Refining a minibinder against a bacterial phosphoribulokinase/uridine kinase domain-containing protein

The starting design is a 69-residue minibinder that pairs its first and sixth strands with strands of its target, a bacterial phosphoribulokinase/uridine kinase domain-containing protein. All structures and binding effects here are computed predictions, not measurements.

Target sequence: MRTATTRRVEPRKVILVEGILIFAEKALREQFDIRIFVDTDADLRFIRRLRRDIAERGRTVESVISQYLDTVRPMHLEFVEPSKRWADVIIPEGGFNTVALDMVCARVEALLTGSQ

Starting binder: SFFFFLLLRFEKNPEGYFRRDDLEIYKDDKSDDKNKRYKLRVKGKEFKLRLISSFDINGNEVPAFRLEQ

Modelled complex:
């Protein structure tokens, strides 16, 4: 008979810092242990922005399209895409990513419990 | 699209979190219960953080911050 051993869940010692362009800060990317970029396909990014801006900000479809083409997409291409070079892990969001997330979590757990 | 930094292995004290002498995350004195503000100091540079959550979905302590720019 096993003694009354409950399943122990040890705290994971992880801090997350997120941001729009945090990889541009060399001081930050050099000091943190893992740098992750979650890459969302452009069509999904536009659709999510469209839904949010119509539902939450009262914008017209034409206004959202114009802002996306004139500002959002150029800024993404100029600033966001080049920052991918600094990621240790790039995770595509558009493709049912539970496997990729499980792999990242497993790696974090290994680092926290071992010396790898 | 989202960018994340993960910090593994750090020490905690009543003032915040730190690793080595040149990385600290500490509560801003202007912080309040609704706007939990922190500062991140790295090699003399200082950044503003806002605490988004303190625990993950499973109840593990995983502080998550957004860097304010």

The binder's first strand, rich in phenylalanine and leucine, runs between the target strands carrying Val17 and Ile36. Its sixth strand makes backbone hydrogen bonds with target Leu16 and Glu18, while its Leu40 and Phe47 rest against a helix at target Leu28. Each variant is compared with the parent sequence, meaning the best design so far. Residues belong to the binder unless labeled as the target's.

The first variant, with phenylalanine in place of Leu40 and lysine in place of Leu67, seems to hurt predicted binding badly. The leucines cover target Leu28, Phe32 and Ile22, and the variant has no reliable pose. A bulky ring or a charge may suit that nonpolar surface poorly, but the effects cannot be separated.

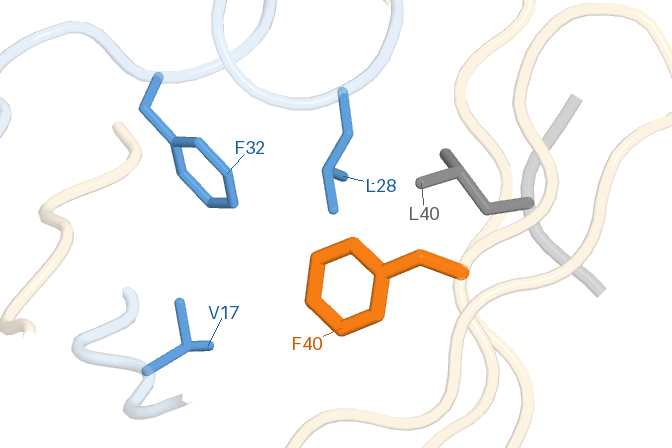
Phenylalanine (orange) in place of Leu40 (gray), with target Val17, Leu28 and Phe32 in blue. Each close-up shows one of several predicted models, with close polar atoms joined by dashes; the text counts only contacts that most of the models share.

For leucine in place of Glu61 and glutamate in place of Phe65, the predicted effect is strongly unfavorable. In the parent sequence, Glu61 only grazes target Val14, whereas Phe65 lies against target Ile15. Putting a charge there is the likelier problem, though no trustworthy pose emerges to check.

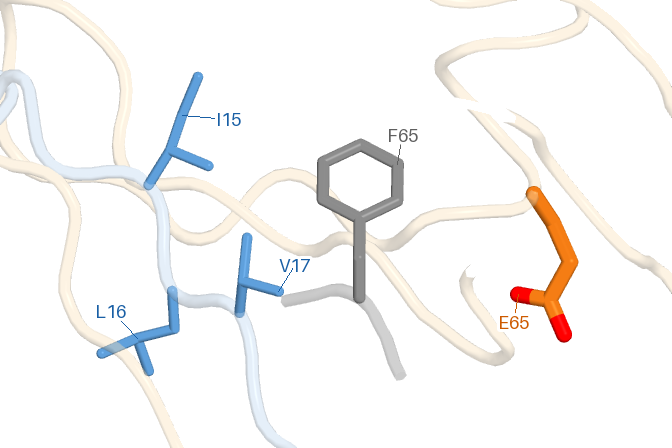
Glutamate in place of Phe65, overlaid on the parent pose near target Ile15, Leu16 and Val17.

Swapped into the parent sequence, phenylalanine in place of both Leu7 and Tyr17 leaves modeled binding about the same. Both positions still touch target Ile15, and Phe7 also reaches target Val17. Phe5 meanwhile loses target Leu28 and Arg29, perhaps offsetting the gain.

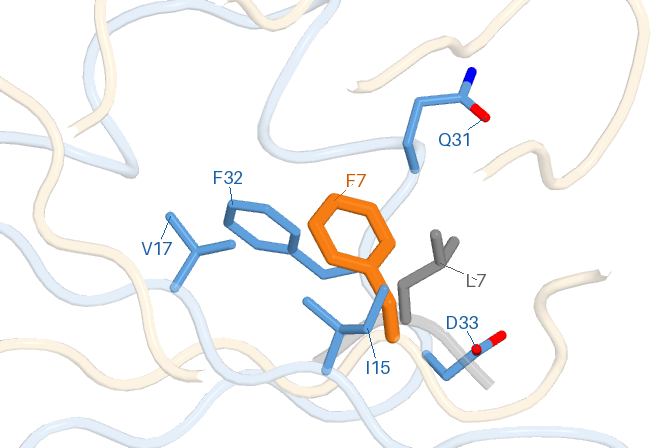
Phenylalanine in place of Leu7, with target Ile15, Val17 and Phe32.

Isoleucine in place of Leu7, with alanine in place of Phe65, looks very damaging to predicted binding. Both original side chains cover target Ile15, and the variant finds no dependable pose. This second setback on replacing Phe65 suggests its ring matters, although the branching of Ile7 could contribute.

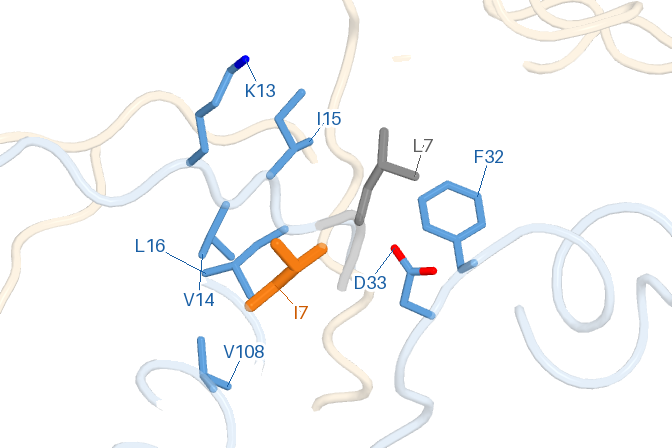
Isoleucine in place of Leu7, overlaid on the parent pose near target Ile15 and Phe32.

The computed effect of glycine in place of Phe5 and histidine in place of Asn60 is favorable. Gly5 keeps the backbone bond to target Val17 but gives up the ring's contacts, including target Ile22, Phe23 and Phe32. His60 reaches target Leu112, where asparagine has no steady partner. Either relief of crowding or the new contact could explain the gain. Both mutations enter the parent sequence.

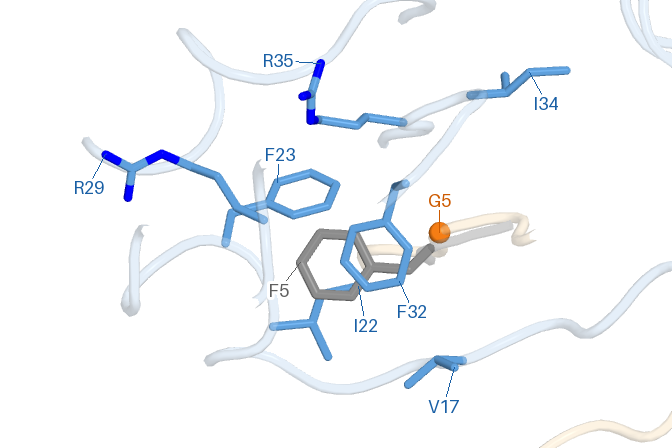
Glycine in place of Phe5, with target Val17, Ile22, Phe23 and Phe32.

Introducing methionine in place of Phe2 and isoleucine in place of Val62 does not appreciably alter predicted binding. Met2 keeps the backbone bond to target Val38 and adds contact with target Glu18 and Gly19, to no clear benefit. Ile62 meets target Val14, as valine does.

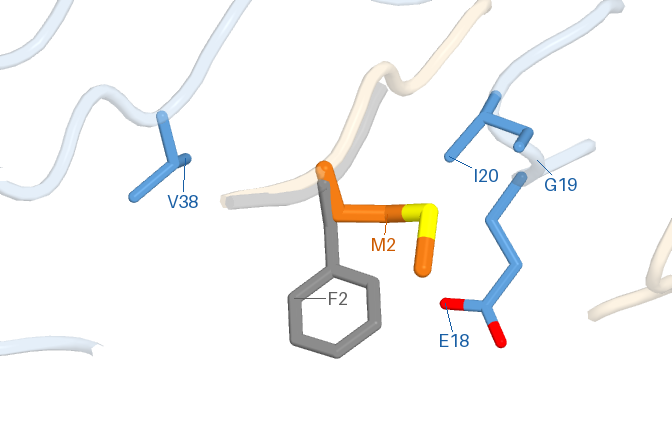
Methionine in place of Phe2, with target Glu18, Gly19 and Val38.

Leucine in place of Gly5, with valine in place of Ala64, seems neutral in the model. Position 64 stays on target Leu16. Leu5 bonds to the backbone of target Ile34 instead of target Val17, while Phe2 and Phe3 lose backbone bonds. The strand apparently slides to accommodate leucine, trading one set of contacts for another.

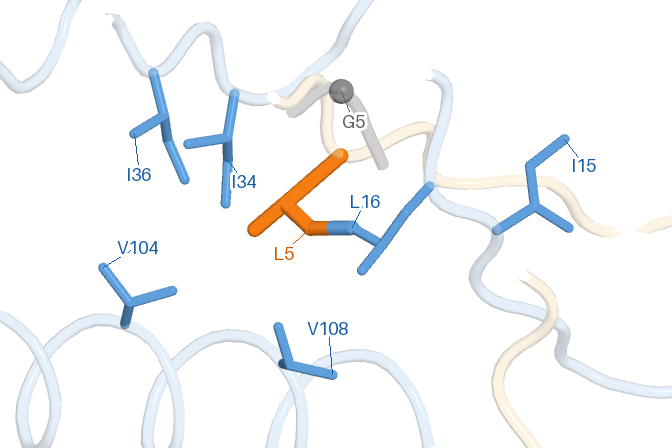
Leucine in place of Gly5 near target Leu16, Ile34 and Ile36, with the parent overlaid on the new pose.

With tyrosine in place of Leu40 and valine in place of Ile57, the expected effect on binding is unfavorable. Tyr40 retains target Leu28, and position 57 goes from brushing target Cys105 to resting on target Leu112. However, the pose shifts and backbone bonds to target Val38 and Gly19 disappear, which may explain the decline.

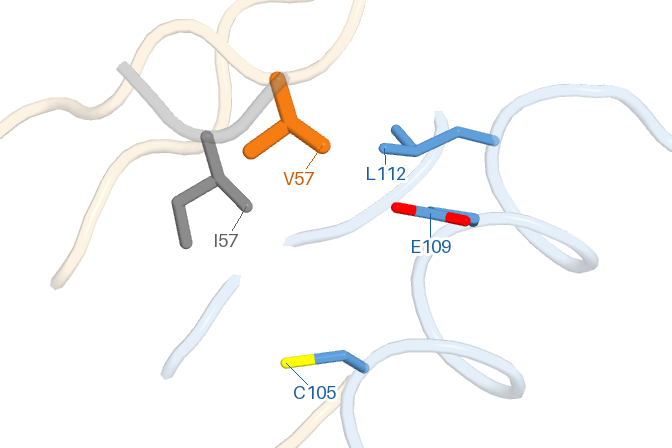
Valine in place of Ile57, with target Cys105, Glu109 and Leu112.

Putting glutamine in place of Leu6 and arginine in place of Glu61 severely impairs modeled binding. Leu6 nestles against target Leu16 and Ile34, with backbone bonds to target Asp33 and Ile34. The variant sits differently, with Gln6 hardly engaged and Arg61 lacking a steady partner. A polar amide probably fits leucine's hydrophobic site poorly.

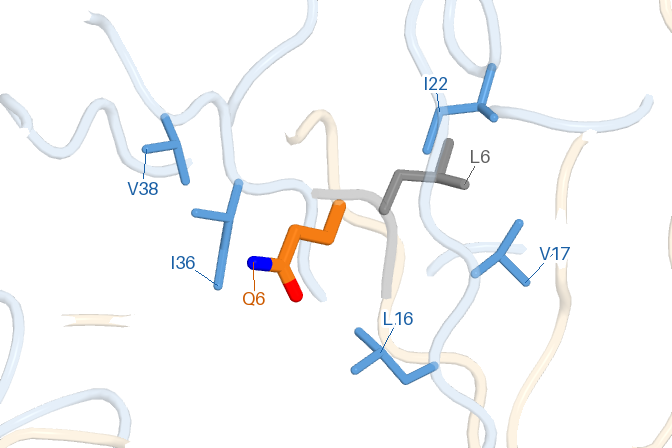
Glutamine in place of Leu6 near target Leu16, Ile36 and Val38, with the parent overlaid on the new pose.

Alanine in place of Phe2, with proline in place of Leu40, appears to weaken predicted binding. Ala2 preserves the backbone bond to target Val38, but Pro40 lets go of target Leu28, and Tyr17 and Ile25 leave target Ile15. Proline lacks a backbone hydrogen-bond donor and may distort its strand.

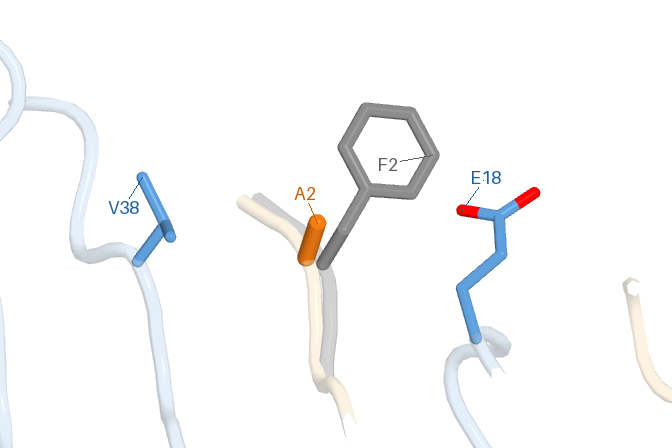
Alanine in place of Phe2, with target Glu18 and Val38.

For threonine in place of Phe10 and serine in place of Ala64, the computed effect is essentially null. The new residues keep their respective contacts with target Ile15 and Leu16, suggesting that small polar side chains suffice here.

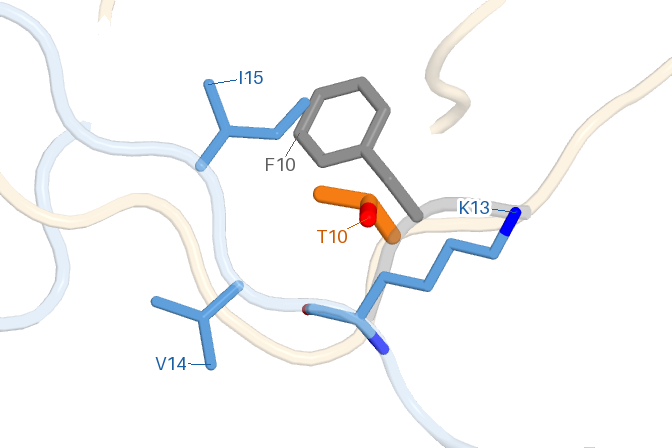
Threonine in place of Phe10, with target Lys13, Val14 and Ile15.

Swapped into the parent sequence, asparagine in place of Phe2 and tyrosine in place of Pro63 boost predicted binding. Asn2 keeps its backbone pairing, adds a side-chain hydrogen bond to the backbone of target Val38, and touches target Phe37. Tyr63 pairs with target Val14 as well as target Leu16, plausibly because it has the amide hydrogen that proline lacks. Either could account for the gain, and both are carried forward.

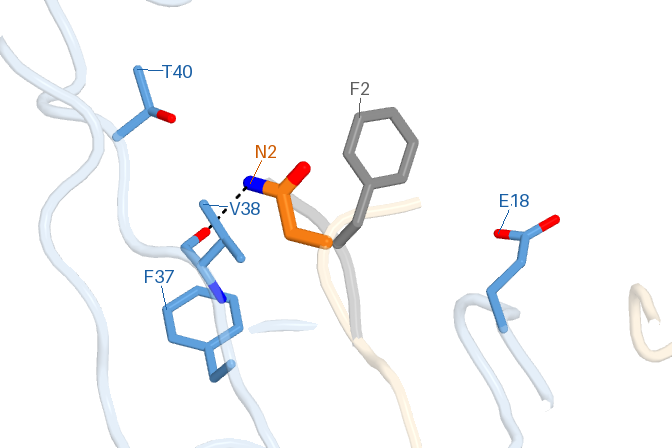
Asparagine in place of Phe2, with target Phe37 and Val38.

Glutamate in place of Phe4, with leucine in place of Gly5, seems to hurt modeled binding. Leu5 leaves target Val17 and takes over Phe4's backbone bond to target Ile36, while Glu4 moves into Phe3's site near target Ile22 and Ser83. The strand slips by one residue and Ser1 loses hydrogen bonds, which may outweigh the new contacts.

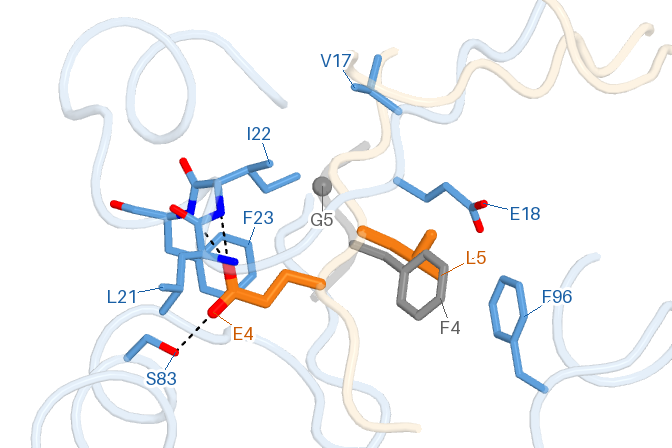
Glutamate in place of Phe4 and leucine in place of Gly5, with target Glu18, Ile22, Ser83 and Phe96.

The predicted effect of valine in place of Phe10 and isoleucine in place of Lys45 is negligible. Val10 stays on target Ile15 and adds a backbone bond to target Lys13. Ile45 still touches target Glu25 but forfeits lysine's salt bridge, so the changes may cancel.

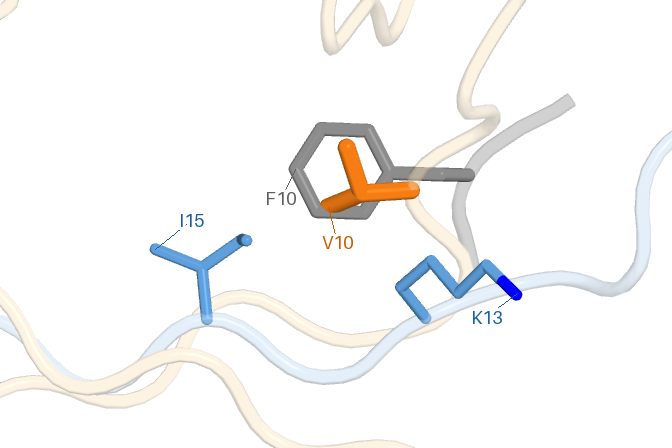
Valine in place of Phe10, with target Lys13 and Ile15.

Introducing isoleucine in place of both Leu49 and Asn58 leaves expected binding much as it is. Position 49 loses a faint contact with target Val17, and position 58 settles more closely against target Glu109. Both appear peripheral.

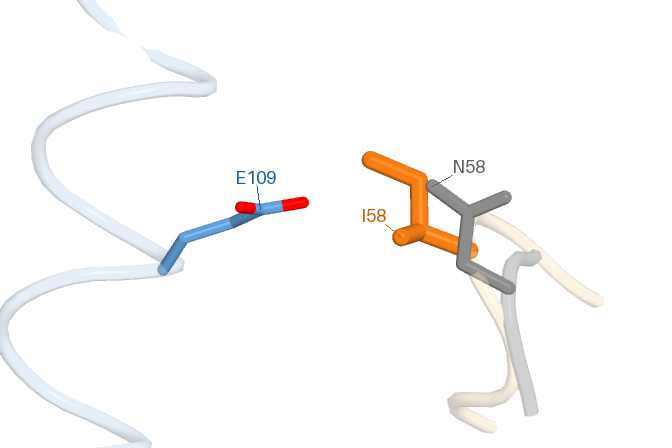
Isoleucine in place of Asn58, with target Glu109.

Glutamate in place of Phe3, with tyrosine in place of Asn58, looks neutral for predicted binding. Glu3 occupies the ring's site, hydrogen-bonding to target Ser83 and the backbone of target Leu21, Ile22 and Phe23. Backbone amides at the start of a helix suit a carboxylate, which may compensate for the lost ring. Position 58 still only skims target Glu109.

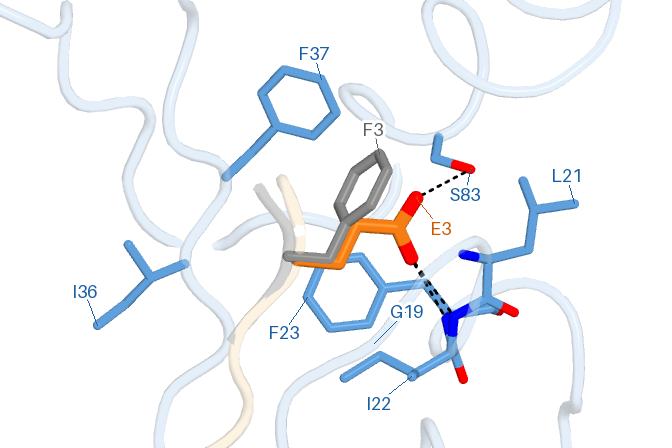
Glutamate in place of Phe3, with target Leu21, Ile22, Phe23 and Ser83.

For alanine in place of Ser1 and phenylalanine in place of Leu67, the modeled effect is about nil. Ala1 loses serine's hydrogen bonds to target Glu18, Gly19 and Ile20. Phe67 keeps leucine's contacts and adds target Leu28, possibly balancing that loss.

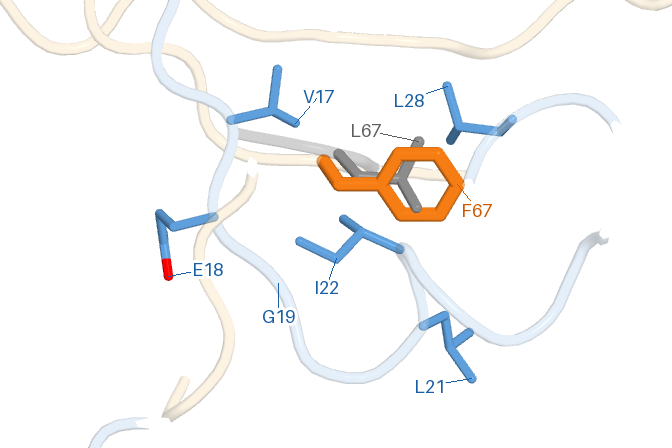
Phenylalanine in place of Leu67, with target Leu21, Ile22 and Leu28.

The best design overall, predicted to bind better than the start, has asparagine in place of Phe2, glycine in place of Phe5, histidine in place of Asn60 and tyrosine in place of Pro63.

Final binder: SNFFGLLLRFEKNPEGYFRRDDLEIYKDDKSDDKNKRYKLRVKGKEFKLRLISSFDINGHEVYAFRLEQ

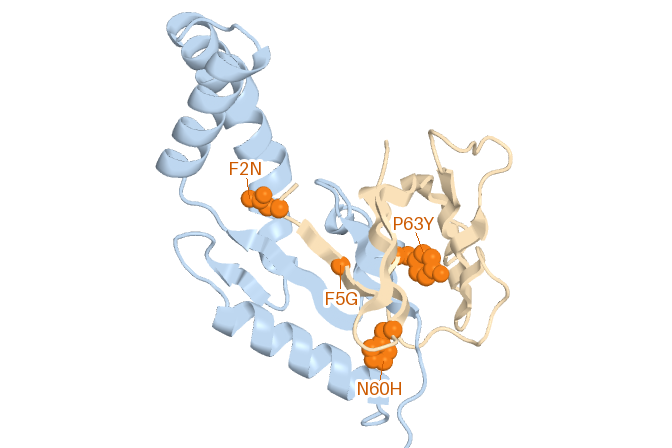
The final complex, with the target pale blue, the binder pale orange and side chains that differ from the start as orange spheres.

Against this target, the predictions favor extensive backbone pairing through binder positions 2 to 7 and 61 to 67. They favor glycine at 5 together with histidine at 60, which ends up against target Glu109 and Leu112, and asparagine at 2 together with tyrosine at 63, both adding hydrogen bonds.

Hydrophobic side chains appear to support that pairing: leucine at 6 and 40, phenylalanine at 4 and 65, and either one at 7 and 67. Position 3 accepts phenylalanine or glutamate, and positions 10, 58 and 64 are tolerant. The predictions discourage glutamine at 6, charge at 4, 65 or 67, alanine at 65, and aromatics or proline at 40, though each warning rests on paired mutations.